A glutamate that follows a proline in a loop marks this site on a bacterial HicB family antitoxin, part of a type II toxin-antitoxin system. Nearby lie strands, more acidic residues and an alanine-rich helix.

Target: MRYVYPVTLVKDEDGEFLATSRDVPEAITSGATESEALQAMSDALGAALAGYVLDQQDVPSPSTPAQGEYLVPVAALVAAKLALRSAMQSEGVNNTELARRLHLSEGAIRRLVDMDHASRMDRVIAALAVLGAGIIIEDQRQTMVAA

Starting nanobody: QVQLQESGGGLVAAGGSLRLSCAASGNIRRILATGWYRQAPGKERELVASITINGRALYADSVKGRFTISRDNAKNTVYLAMASLKPEDTAVYYCAAILKGSGTLPFTNEAAYDYWGQGTQVTVSS

Here is the predicted structure of the unmutated complex.
Amino acid sequence: MRYVYPVTLVKDEDGEFLATSRDVPEAITSGATESEALQAMSDALGAALAGYVLDQQDVPSPSTPAQGEYLVPVAALVAAKLALRSAMQSEGVNNTELARRLHLSEGAIRRLVDMDHASRMDRVIAALAVLGAGIIIEDQRQTMVAA
Amino acid sequence: QVQLQESGGGLVAAGGSLRLSCAASGNIRRILATGWYRQAPGKERELVASITINGRALYADSVKGRFTISRDNAKNTVYLAMASLKPEDTAVYYCAAILKGSGTLPFTNEAAYDYWGQGTQVTVSS
């Protein structure tokens, strides 16, 4: 899945920017500038999506972006961990089995799948590989969807 | 600093209606979202409904179609209109607010809320 969501920015009466997502309605934040609001929204989206995983709910798929919306990626490590948890679910692989395949403790796997733990990206990619999965990294050249 | 005051709680028969009010005072321009939570005895506090400063509303599944959250900007008040009330809606109802710049947690997460009211009791009799 591409963890990149369309986001609406609206300038409020104080000149701050309000960020909302129609795909992830519980994610809302603000920033003093467009750049700050979009960065805060990247974090808010990551936190909201991690909540879906914790509650064993399907992570919302991004909608087709509309003109004037901003494409906001979830932080790369969070996106990679979401992909790992999705691959584990798809393959029916629990923490014990993944630990066995990687020759790691269950504790190491618990940290690897923890959205709040600062894991190394190469460790997440290696775990994806044992599940027959990978990630694609794409640079973003424009945030706003043009006409 | 924001202060929140709930009102409108009370005793109501099952199938009845009640409207809760949450009046905000202080630095109200900093409010990003307002939510209603409830806590029944022996249970964890749970989100009922929330509304953003731009009017977007979200509801818990248990109250969809029965409860409506709204804002009156002129009065700096958020309302929770509750209809078709059931005994399981009996709880203390709390108003809470998220401020601009306070973090990035989703408004369905209790920890996102910076300020809380004192609570108002709603009791639904059978």

Numbering runs sequentially along each chain, without an antibody scheme, and every replacement was in the nanobody. All structures and effects here were computed, with each ranking reflecting how a predictive model rated the interface; nothing was measured.

## Step 1: position 100

Replacing K with D at position 100 made the design rank far worse than the start. This CDR3 lysine had formed salt bridges with target D12 and D14, and the variant had no reliable pose. Aspartate probably turned attraction into repulsion.

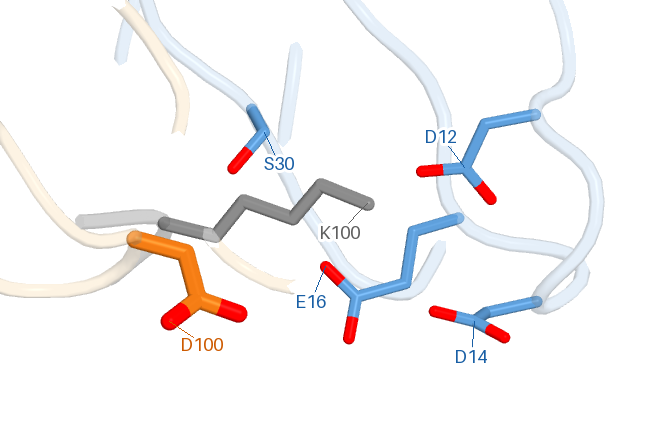
K to D at position 100, overlaid on the earlier pose near target D12 and D14, with the old side chain gray, the new one orange and target residues blue. Throughout, dashed lines are the polar contacts of just the one model drawn; the text goes by what most predictions agree on, which may be fewer bonds.

## Step 2: positions 56 and 108

With R to K at position 56 and T to G at position 108, the design ranked worse. In CDR2, R56 had hydrogen-bonded to target T20 and the S21 backbone; in CDR3, T108 had rested against target E26. No dependable pose emerged, and either loss could have been responsible.

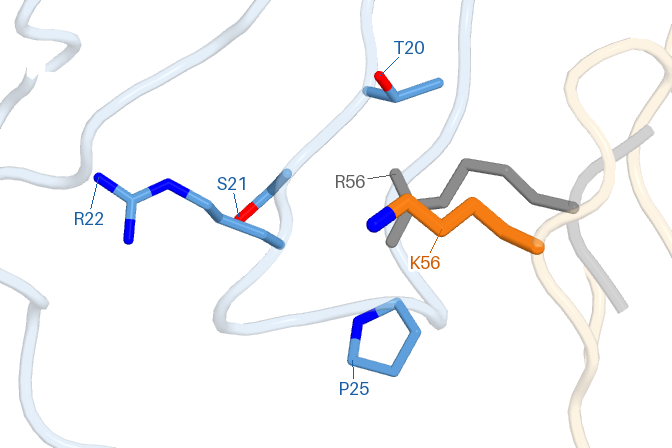
R to K at position 56, near target T20 and S21.

## Step 3: positions 102 and 103

S to P at position 102 and G to V at position 103 together ranked far better, giving a new best design so far. These CDR3 residues had hardly engaged the target. Now P102 lay against the target's helical E36, while V103 packed against target T29 and hydrogen-bonded to it through the backbone. Neighboring G101 gained backbone hydrogen bonds to target T29 and S30, although contacts with target L18 and A44 were lost elsewhere. Both new residues restrict backbone motion, so the pair may have held the loop against the strand.

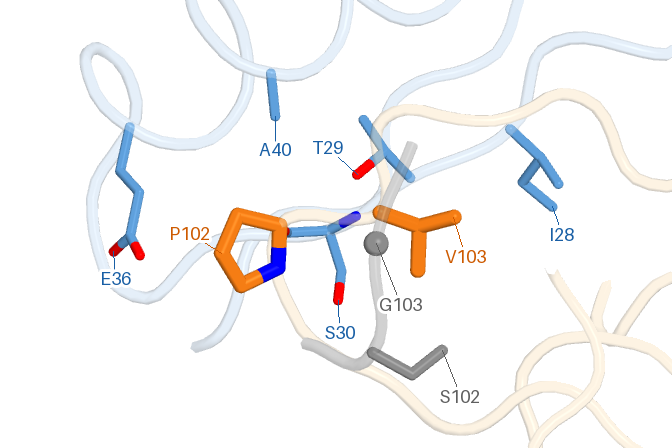
S to P at position 102 and G to V at position 103, beside target T29, S30 and E36.

## Step 4: position 58

The design ranked far worse than the best design so far after L to W at position 58. The CDR2 leucine had made a nonpolar contact with target P25. Tryptophan left the pose uncertain, perhaps because its rings needed more room.

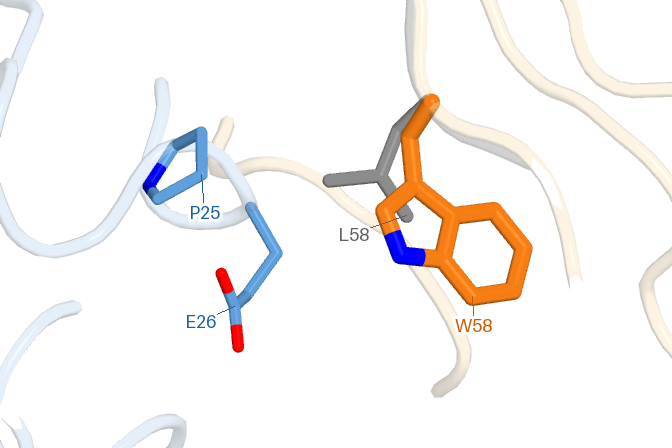
L to W at position 58, overlaid on the earlier pose by target P25 and E26.

## Step 5: position 108

T to I at position 108 ranked far worse. Threonine had sat against target E26, and the isoleucine variant could not be placed reliably. A larger side chain without a hydroxyl may have suited this charged neighbor poorly.

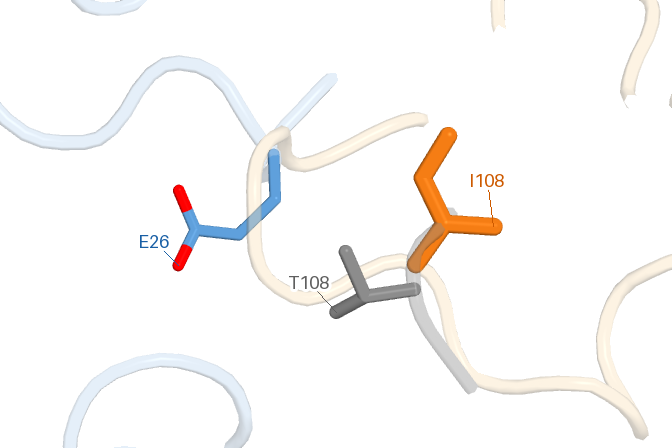
T to I at position 108, overlaid on the earlier pose by target E26.

## Step 6: positions 102 and 103

Combining P to S at position 102 with V to I at position 103 ranked far worse. Neither new residue kept a steady contact, so their hold on target E36 and T29 disappeared, along with two of nanobody G101's hydrogen bonds. This supported the idea that the proline-valine pair positioned the loop, without showing which mattered more.

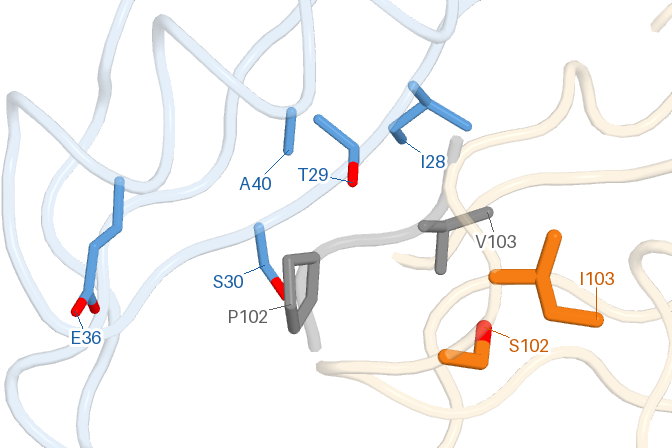
P to S at position 102 and V to I at position 103, near target T29, S30 and E36.

## Step 7: position 107

F to I at position 107 ranked better and was carried into the best design so far. The CDR3 phenylalanine had touched target P25, E26 and I28. Isoleucine kept only the E26 packing and backbone-to-backbone hydrogen bond. Elsewhere in the nanobody, K100 gained contact with target L18, while R56 lost its hold on target S21 and P25. The contacts did not clearly explain the gain, though a smaller side chain may have let the loop settle.

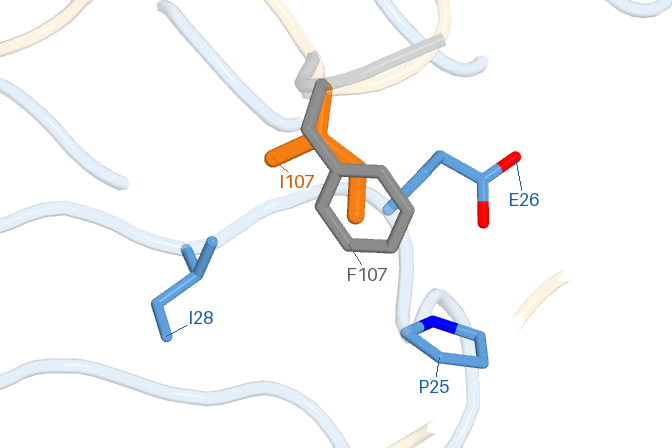
F to I at position 107, beside target P25, E26 and I28.

## Step 8: positions 29 and 30

R to V at position 29 with R to K at position 30 ranked about the same and was not kept. These CDR1 arginines had formed salt bridges, R29 with target E13 and D14, and R30 with target E16. Their replacements only grazed that patch. Nanobody K100 picked up a bridge to target D14, possibly compensating.

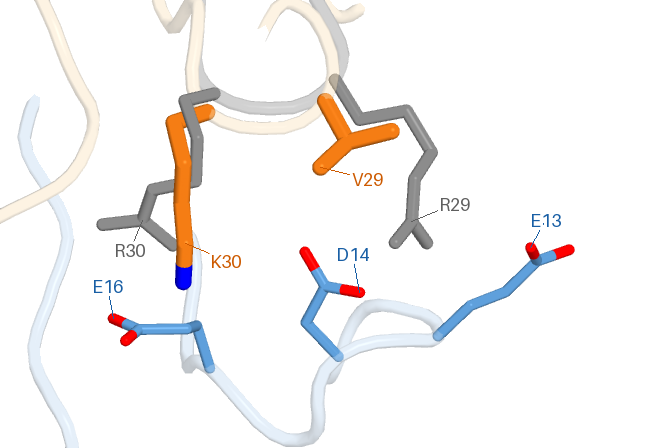
R to V at position 29 and R to K at position 30, near target E13, D14 and E16.

## Step 9: positions 32 and 102

A design carrying L to V at position 32 and P to V at position 102 ranked far worse. The shorter CDR1 side chain left target I28 and T29 for L18. V102 touched target A40 as well as E36, but lacked the ring that may have shaped CDR3.

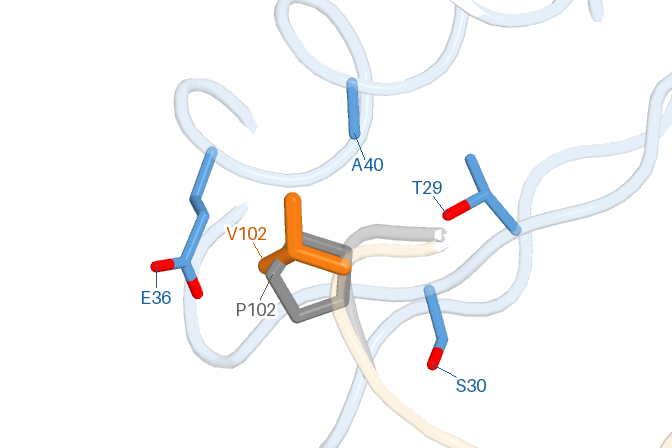
P to V at position 102, near target E36 and A40.

## Step 10: positions 102 and 107

P to L at position 102, paired with I to R at position 107, ranked far worse. The old residues had rested on target E26 (I107) and E36 (P102); the variant had no trustworthy pose. Arginine might seem a natural partner for glutamate, but its effect could not be separated from the loss of proline.

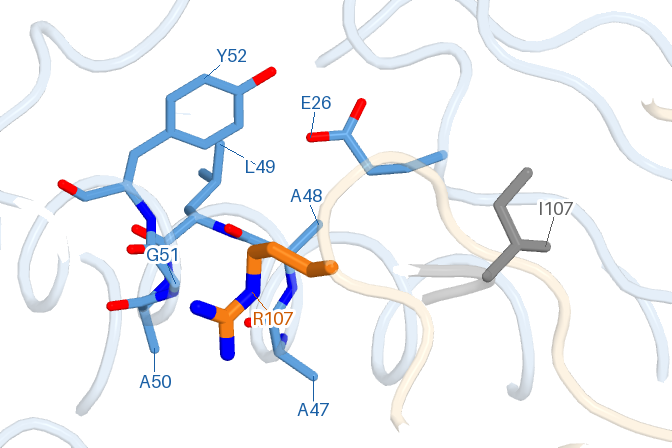
I to R at position 107, overlaid on the earlier pose near target E26, A47 and A48.

## Step 11: positions 57 and 105

The ranking was far worse with A to T at position 57 and L to G at position 105. Before and after, CDR2 position 57 had no steady contact and CDR3 position 105 just brushed target A47. Yet nanobody P102 and T104 lost their contacts with target E36 and D43. The effect was probably indirect, perhaps from glycine loosening CDR3.

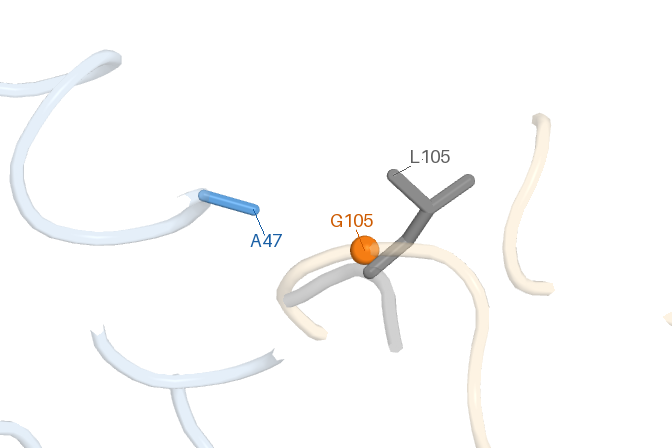
L to G at position 105, beside target A47.

## Step 12: positions 58 and 107

Introducing L to I at position 58 and I to F at position 107 ranked far worse. Unlike leucine, I58 made no steady contact with target P25 or E26. F107 left target E26 for G51 and D55, suggesting a shifted pose. Since phenylalanine had earlier sat at E26, suspicion fell on isoleucine's branching close to the backbone at position 58.

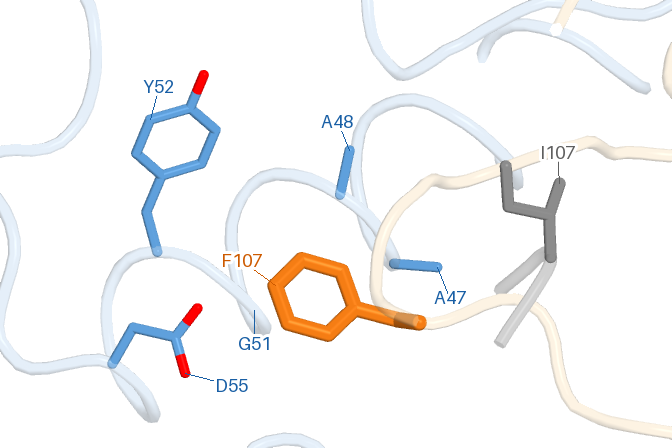
I to F at position 107 near target G51 and D55, with the old nanobody overlaid on the new pose.

## Step 13: position 30

R to A at position 30 left the ranking essentially unchanged and was not adopted. The salt bridge to target E16 vanished with nothing in its place. As step 8 had suggested, that pairing appeared to contribute little.

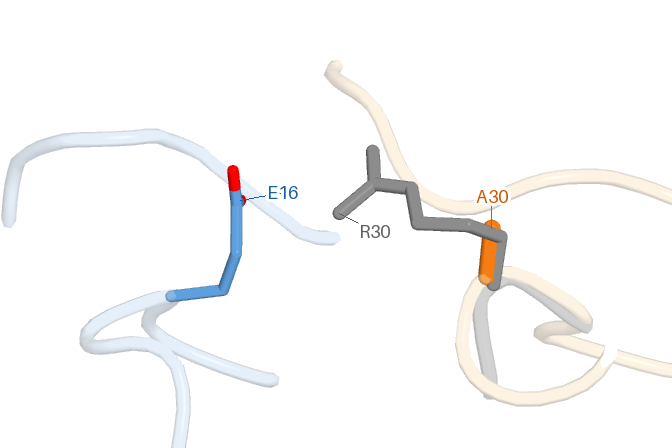
R to A at position 30, near target E16.

## Step 14: position 32

On its own, L to V at position 32 ranked worse. Valine again traded target I28 and T29 for L18, and nanobody K100 lost its L18 contact. Leucine's reach probably suited this strand surface better. The steeper fall in step 9 suggested that replacing P102 had carried an additional cost.

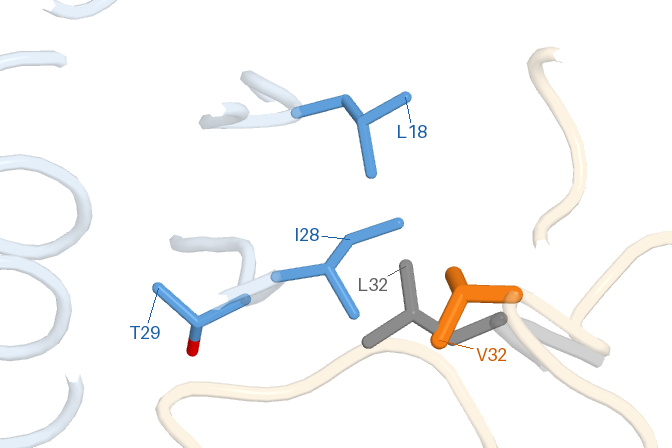
L to V at position 32, among target L18, I28 and T29.

## Step 15: positions 104 and 106

Together, T to Y at position 104 and P to L at position 106 ranked far worse. In CDR3, T104 had lain against target D43, and P106 against target E26, A47 and A48. No convincing pose remained. Either larger residue could have crowded the helix, where small alanines allow a close approach.

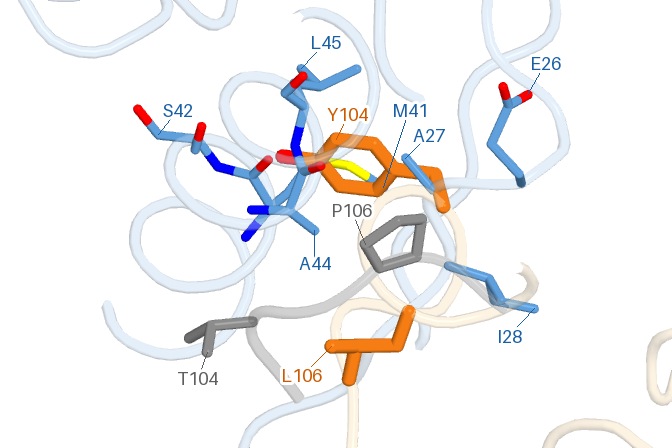
T to Y at position 104 and P to L at position 106, overlaid on the earlier pose near target E26 and A44.

## Step 16: positions 32 and 106

With L to F at position 32 and P to T at position 106, the design ranked far worse. Its pose was too uncertain to show whether the old contacts with target I28, T29 and the helix survived. Phenylalanine may have been too bulky, or threonine a poor substitute for a rigid, nonpolar ring.

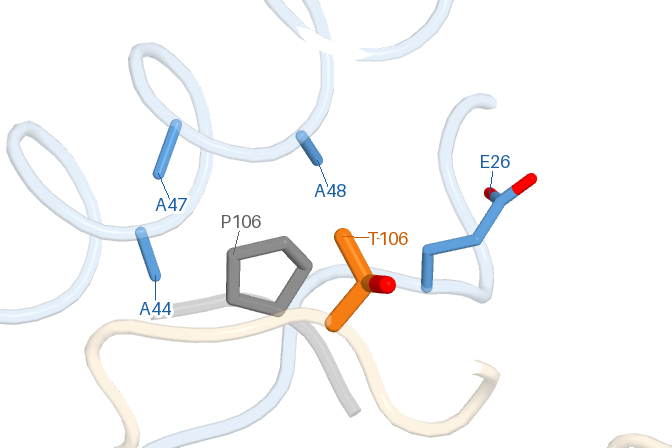
P to T at position 106, near target E26, A47 and A48.

## Step 17: position 102

P to K at position 102 ranked far worse. Lysine formed no salt bridge with target E36, which proline had touched, and leaned on target A40 instead. This single replacement suggested that proline's shape mattered more here than an opposite charge.

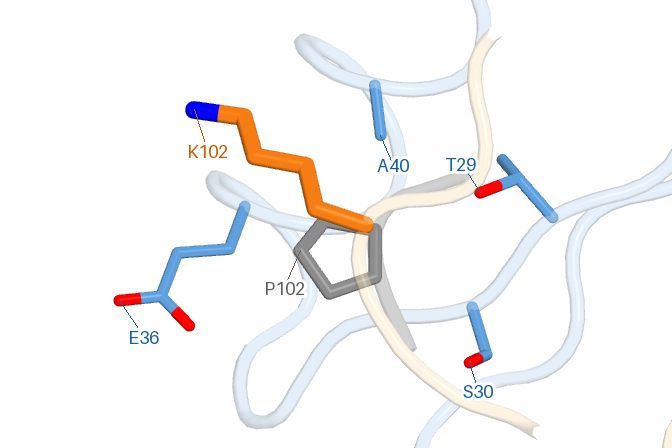
P to K at position 102, near target E36 and A40.

## Step 18: positions 52 and 56

T to M at position 52 plus R to E at position 56 ranked about level with the best design so far and was not retained. In CDR2, methionine kept threonine's contact with target I28 and also reached P25. R56 by now only skimmed target S21, R22 and P25, and glutamate just brushed P25, which may explain why the charge reversal was tolerated.

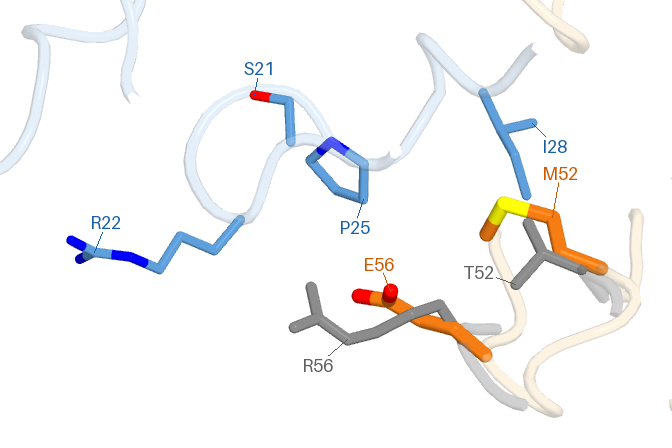
T to M at position 52 and R to E at position 56, near target P25 and I28.

## What the predictions favor

The overall best came from step 7 and ranked far better than the start. It carried S to P at position 102, G to V at position 103 and F to I at position 107.

Final nanobody: QVQLQESGGGLVAAGGSLRLSCAASGNIRRILATGWYRQAPGKERELVASITINGRALYADSVKGRFTISRDNAKNTVYLAMASLKPEDTAVYYCAAILKGPVTLPITNEAAYDYWGQGTQVTVSS

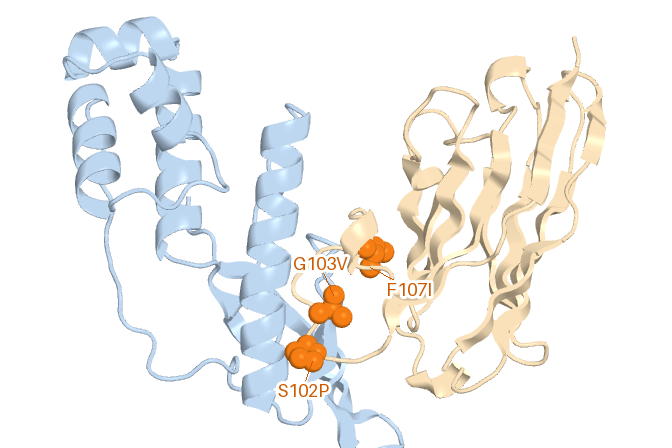
The final complex, with the target pale blue, the nanobody pale orange and side chains differing from the start as orange spheres.

The predictions favor a well-shaped CDR3 that offers backbone hydrogen bonds: G101 and V103 to the target's T29 and S30 strand, and I107 to target E26. They favor proline at 102 against target E36, a positive side chain at 100 near target D12, and threonine at 108. Leucines suit position 32, on target I28 and T29, and position 58, on target P25. Compact T104 and P106 along the helix, and L105 between them, seem worth keeping, although they were changed only in combinations.

Positions 29, 30, 52 and 56 appear more forgiving in the final design. The predictions argue against an acid at 100, a shorter side chain at 32, extra bulk at 58 or 108, and giving up the proline at 102, even for a charge that looks complementary.